# Shaping a nanobody against a DUF1579 protein

Our target was a DUF1579 domain-containing protein from the bacterial family Sphingosinicellaceae, possibly just one domain of it. The site was a face of beta strands, bordered by loops and a short helix.

Here is the target: MMRTLMAVVAAVALAGPVAAQTPQRDLAAQAAAMHKIDGLKGRWLGQGVRLNLDGTSYNFTQTMINEPHANGLLLTLEGKSLRQGPAEAFQPGSGSFAVISFDDKTGEYLLRSFGFGEMVPAKAELIAPSTFRWTAAAGPAMLRFTIDLSKPGVWNEVGERSGDGGKTWQATNKLVAYRVEER

And here is the starting nanobody: EVQLQASGGGFVQPGGSLRLSCAASGATSSFALMGWFRQAPGKEREFVSAIWVAHEGIHYYADSVKGRFTISRDNSKNTVYLQMNSLRAEDTATYYCAWDEIERGGYDITYWGQGTQVTVSS

Computed backbone of the complex, before any changes:
């Protein structure tokens, strides 16, 4: 009786069916997986260092606004990096935006990063109960970011690059951020 | 709309101290960077110091003032102070406070206060 996908119904009746062997998503599994990464939520302010390949480095300040959407099935991450020393404190920074979801068919977290007119997909995983990692291709290189949330209110992040297909990794940035009160 | 009120300027002999304050009202964001700029006659405005309102451990100084000036904030996070020690004639300028709010969507809005005069002379 209820089809539709039909449904399109849907936006309305919603319809949500049925029968005709339309593959179903396990929303409870998606929600449960997303609850496991609740430690990422909130507003964060911190400082980091970027390590360039030529041996130079520079400091940056990072803000992050990480919020649930779609009844907790999605997590958005909006970051802004304010780079370069004091003279740059009031200059426009670079921004990033990403969406995390859980694919209940593959059992994987997926992160989709948006910027510069592109979407860059990444696979992500909990490598420990409070440690989250994602890995993405960057041309011939790979990038990965490991976020350790084991200390309450503290975000410890290491970014790394591999030029040999993930066999060895070199640090490219480190960030320590602290949760701040919401407005 | 954020409104800023700066105070604490004045006359002081070389080697003396002054404390500037800047109070913000109407702020709507916990992500605010408050700072000080200065401008001497005939010169361009230059950065002096800035502090993140949410985390006082994250602050910045121009090289010319490091070790002499200290930026801080009150517990309410609505007032920022600049303690200026070991003042020199070249610190003479009009000091302006600025408040930069980082909004959702990545947009910044910068508000400027009225200047307060600092004069260092014998």

The structures and binding effects that follow were all computed, not measured. Numbering runs sequentially along each chain, with no antibody scheme, and residues are the nanobody's unless marked as the target's.

Let's get our bearings. On the helix, target F90 was surrounded by nanobody L33, F37, F47, A50, A98 and D100. F31 in CDR1, and W52 and I58 in CDR2, lay against the strands. CDR3 added polar links: R104 paired with target E67, D108 paired with target K80, and the backbones of G105 and G106 hydrogen-bonded to target E78.

Each mutant was built on, and compared with, the best design so far, which I'll call the template.

## The strand face and the helix

We begin with I58Y/G106V, a large predicted loss. I58 had rested on target L45, G46 and Q47, while G106 had bonded to target E78. The mutant could not be placed reliably, so we have no new contacts to inspect. Tyrosine may have been too bulky, or valine may have strained a turn suited to glycine. The starting design remained the template.

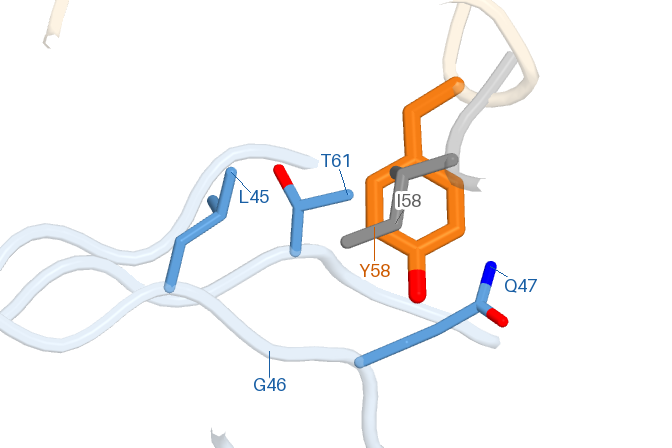
I58Y beside target L45, G46, Q47 and T61, with the old side chain gray, the new one orange and target residues blue. Here and below, any dashes link polar atoms that lie close in one sampled model; the discussion ignores those that don't recur across predictions.

D100E/G105F was predicted to be tolerated, ranking about level. The longer acid at 100 still leaned on target F90. F105 kept the backbone bond to target E78 and reached target F97, while F47 picked up target A87 and I58 lost target G46. The added aromatic contact brought no net benefit in this pair, and the template stayed.

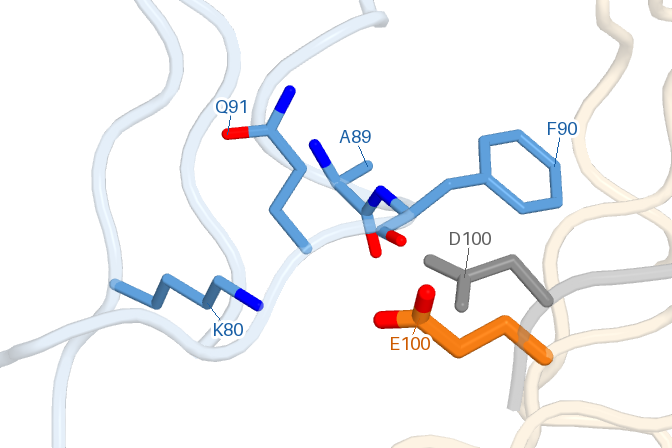
D100E among target K80, A89, F90 and Q91.

F31L/D100Q was predicted to strengthen binding and became the template. Leucine gave up target W44 but held on to target R43, T63, I65 and V180. Q100 still touched target F90 and now hydrogen-bonded to its backbone. An amide can donate a hydrogen bond where a carboxylate cannot, which plausibly helped, though neither mutation was tested alone. Elsewhere, the backbone of S29 bonded to target R183, and T110 reached target F90.

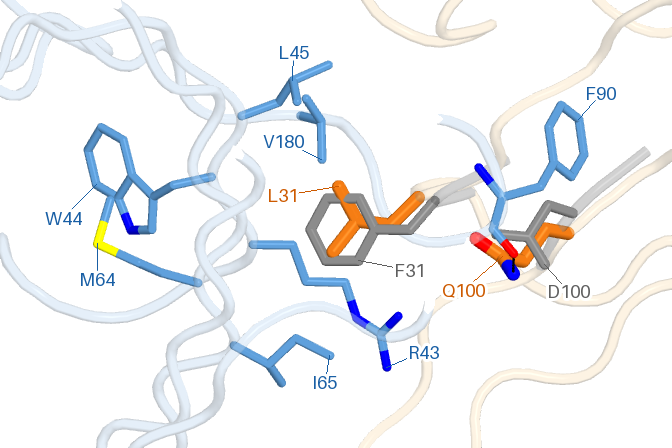
F31L and D100Q with target R43, W44, I65, F90 and V180.

## CDR1 and its neighbours

With S29E/H55E, the design ranked far lower, and the pair was dropped. S29 had hydrogen-bonded to target R43 and R183; glutamate made a salt bridge to that same R43 instead. Position 55 moved from target Y178 to target L45. Notice that a new salt bridge did not guarantee a gain. Perhaps the added acids were costly to strip of water, or unwelcome near the target's own glutamates.

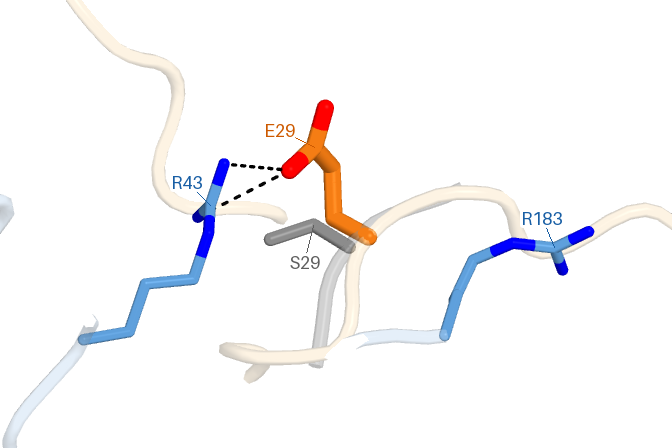
S29E near target R43 and R183.

L33F/A98S was predicted to be severely damaging. Both original side chains had touched target F90, and the mutant yielded no dependable arrangement of the complex. A larger ring at 33 could have crowded that pocket, and a hydroxyl at 98 could have made it too polar. Neither was kept.

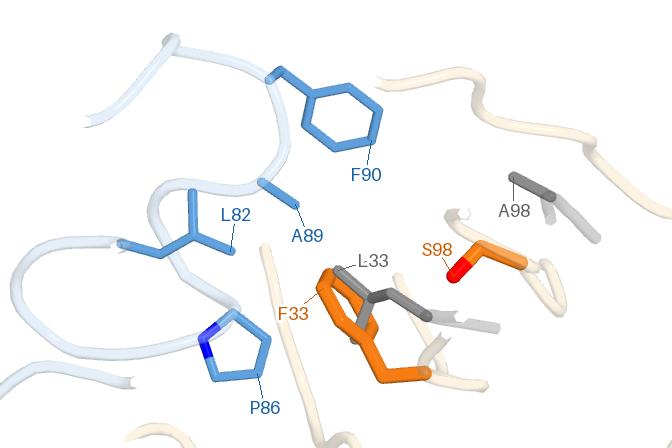
L33F and A98S around target L82, P86, A89 and F90.

L31H/G57P was expected to be a much weaker binder and was set aside. L31 had covered target R43, T63, I65 and V180, whereas G57 had no lasting target contact. Again the binding geometry was uncertain. Polar histidine may have suited that patch poorly, but proline could equally have distorted CDR2.

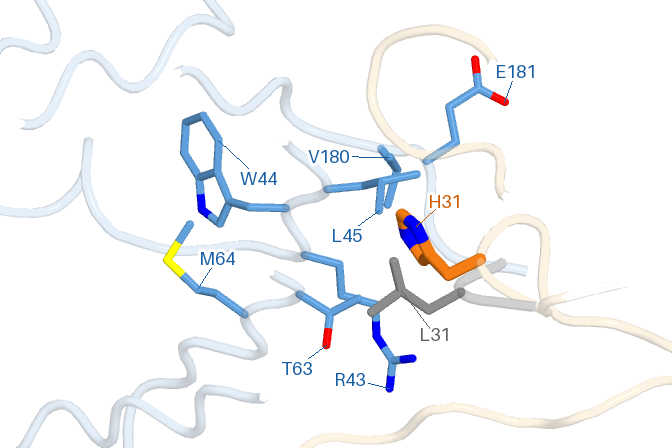
L31H, laid onto the earlier design's pose, near target R43, W44, T63 and V180.

S30L/V53L ranked about level with the template, which stayed in place. Position 30 exchanged a hydrogen bond to the backbone of target E181 for packing against target R183. Position 53 only grazed target R183 with either side chain. S29 also lost its backbone bond to that arginine, suggesting this link was dispensable.

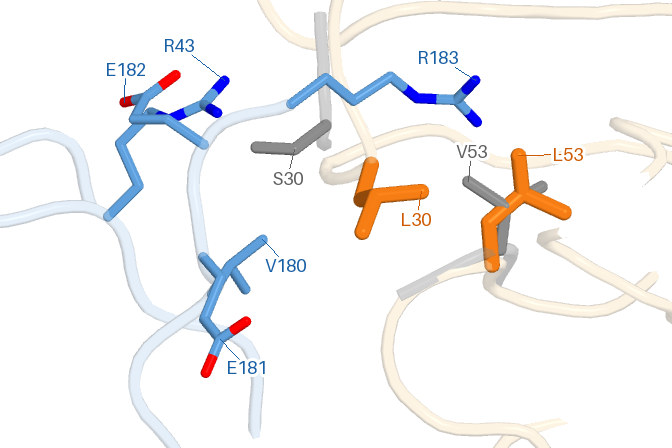
S30L and V53L beside target R43 and the stretch from V180 to R183.

L31V/L33I brought a large predicted loss and was discarded. The shorter valine retained target R43 and T63 but no longer reached target I65 or V180. I33 kept target F90 and added target A89, while S29 lost target R183 and I58 lost target G46. Reduced coverage at 31 is a reasonable explanation, although the different branching at 33 could also have mattered.

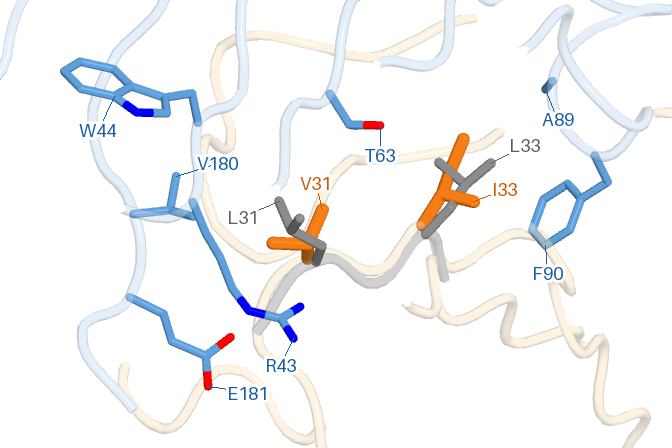
L31V and L33I with target R43, T63, A89, F90 and V180.

## The charged patch and the pocket lining

S29T/R104Y was predicted to weaken binding, leaving the template unchanged. Threonine merely brushed target R43, where serine had hydrogen-bonded. R104 had formed a salt bridge with target E67, despite lying near the like charge of target R43. Tyrosine instead rested on target I65, E78 and F97. Apparently, relieving that repulsion and adding ring contacts did not repay the lost polar links.

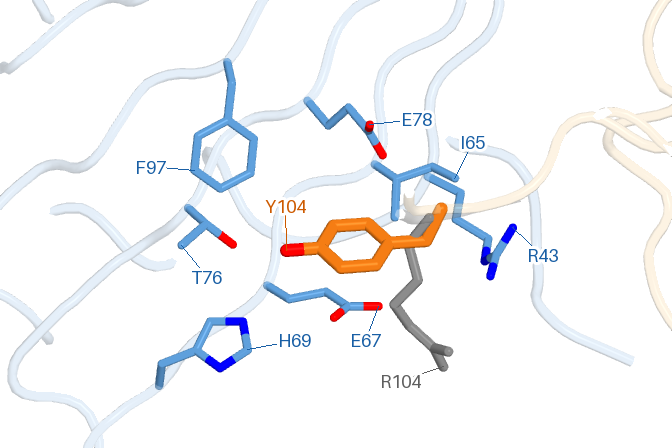
R104Y among target R43, I65, E67, E78 and F97.

S30M/G35D ranked lower and was not carried forward. Methionine traded the bond to target E181 for contact with target R183, much as leucine had done in a tolerated mutant. That points suspicion at D35, which skimmed target P86 where glycine had skimmed target F90. F37 and A50 both lost target F90, while A50 and Y60 gained target P86 and G85, respectively. A charge beside this greasy pocket may have shifted the helix's seating.

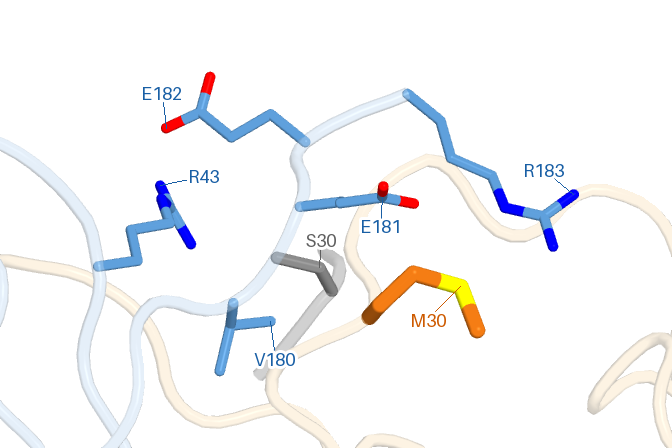
S30M near target R43, E181 and R183.

For A98V/E103M, the result was a predicted loss, so the template held. Valine still contacted target F90, but T110 no longer did, and Y60 gained target A89. Methionine gave up E103's salt bridge to target R43 for a glancing contact with target I65. Either crowding in the pocket or the change at 103 could have been responsible.

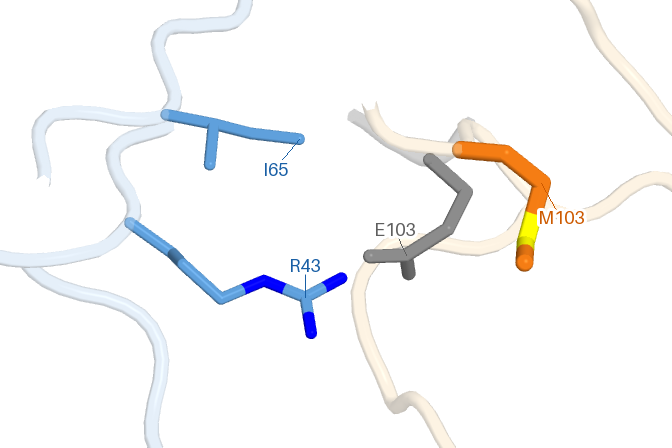
E103M beside target R43 and I65.

H55N/E103R was predicted to be advantageous and became the new template. Position 55 left target Y178 and only brushed target L45. Position 103 lost its salt bridge to target R43, with arginine just grazing target I65 and E78. Contacts from S29, A50 and I58 disappeared too, so the contacts do not explain this gain. The result does suggest that losing the same salt bridge was insufficient to explain the previous mutant.

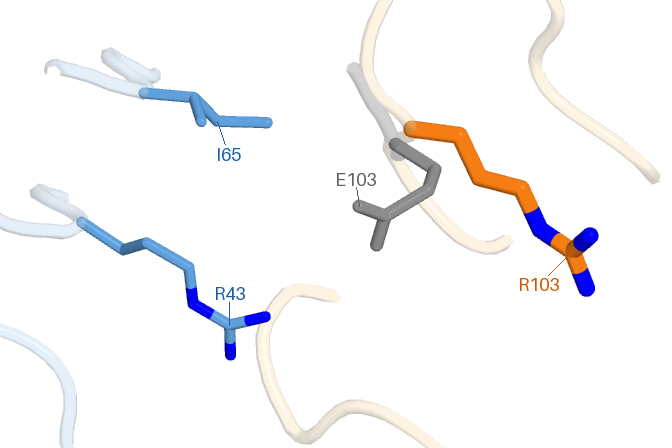
E103R beside target R43 and I65.

## CDR3 and the edge of the helix

S30R/Q100Y gave a predicted gain and took over as template. R30 lay against target R183, replacing serine's bond to the backbone of target E181. Where glutamine had engaged target F90, tyrosine packed against target A89 and F90 and hydrogen-bonded to target K80 and the backbones of target A89 and Q91. A50 regained target F90, while F47 lost target A89. A ring tipped with a hydroxyl seems well matched to this mixed surface, though R30 may share the credit.

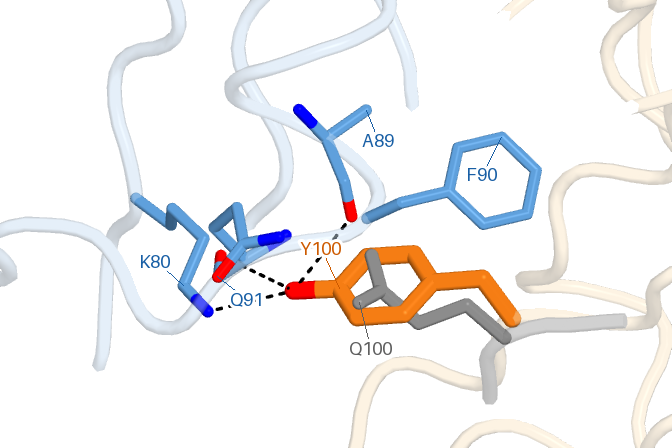
Q100Y among target K80, A89, F90 and Q91.

T28I/G106S left predicted binding essentially unchanged and was not adopted. Position 28 stayed at the fringe, near target E182. S106 lost glycine's backbone bond to target E78 and found no stable partner. Meanwhile, target K80 switched from bonding with Y100 to the backbones of R103 and G105, so the loop may have compensated by rearranging.

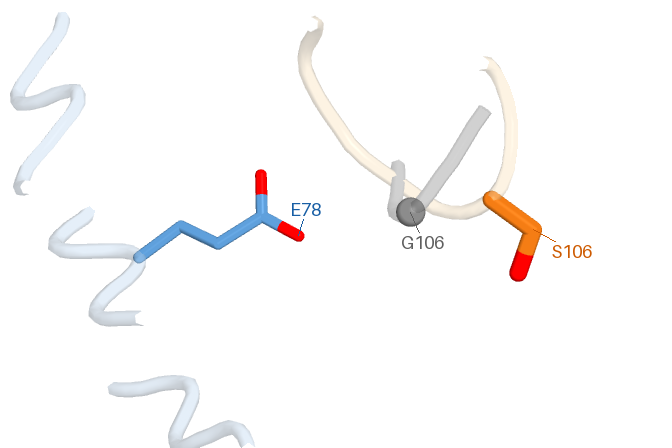
G106S next to target E78.

R30S/Y100R was expected to be a weaker binder, and the template stood. Serine recovered its bond to the backbone of target E181. Arginine still touched target F90 but made none of tyrosine's hydrogen bonds. F47 gained contact with the helix, while A50 lost target F90, Y60 lost target P86 and G106 lost target E78. Losing tyrosine's network and putting a positive charge near target K80 are plausible costs, though the reversion at 30 cannot be separated from them.

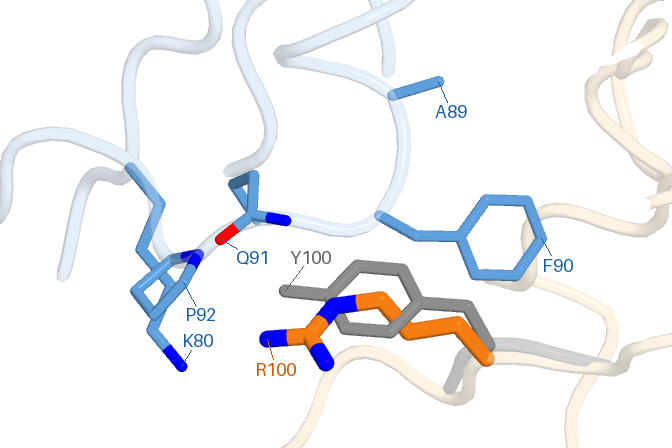
Y100R among target K80, A89, F90, Q91 and P92.

## The whole interface

The best design overall carried S30R/F31L/H55N/D100Y/E103R relative to the start. It ranked far higher than the starting nanobody, and its interface was predicted with confidence.

Here is its sequence: EVQLQASGGGFVQPGGSLRLSCAASGATSRLALMGWFRQAPGKEREFVSAIWVANEGIHYYADSVKGRFTISRDNSKNTVYLQMNSLRAEDTATYYCAWYEIRRGGYDITYWGQGTQVTVSS

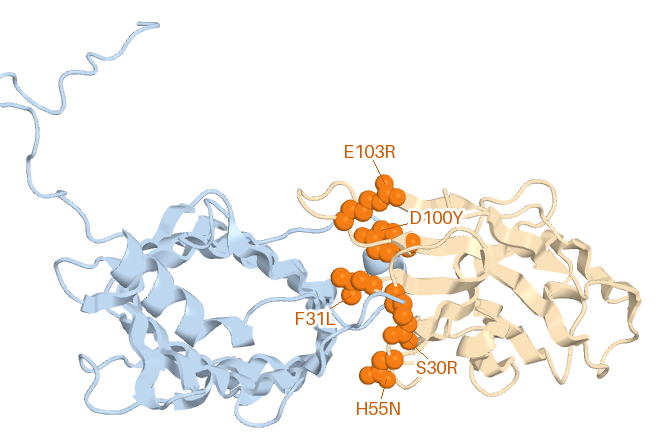
The whole final complex, with the target pale blue, the binder pale orange and side chains that differ from the start as orange spheres.

So what does this target want? Because mutations came in pairs, these preferences are inferences. Around target F90, the predictions favored a snug, nonpolar pocket of L33, F37, A50 and A98. At 100 they favored a neutral side chain able to hydrogen-bond to the target's backbone, with tyrosine in the highest-ranked design.

On the strands, they favored leucine at 31, hydrophobic and long enough to reach target I65. W52, I58 and Y60 supplied further packing, although W52 and Y60 were never varied. The favored polar links ran from S29 to target R43, R104 to target E67, D108 to target K80, and the backbone at 105 and 106 to target E78. R30, N55 and R103 arrived in improved mutants, but their individual roles remained unclear.

The predictions disfavored mutants that added charge or bulk to the pocket lining at 33, 35 or 98, put valine or histidine at 31, placed acids at 29 and 55, or combined tyrosine at 58 with valine at 106. Above all, they favored keeping target F90 enclosed while hydrogen-bonding to the backbone beside it.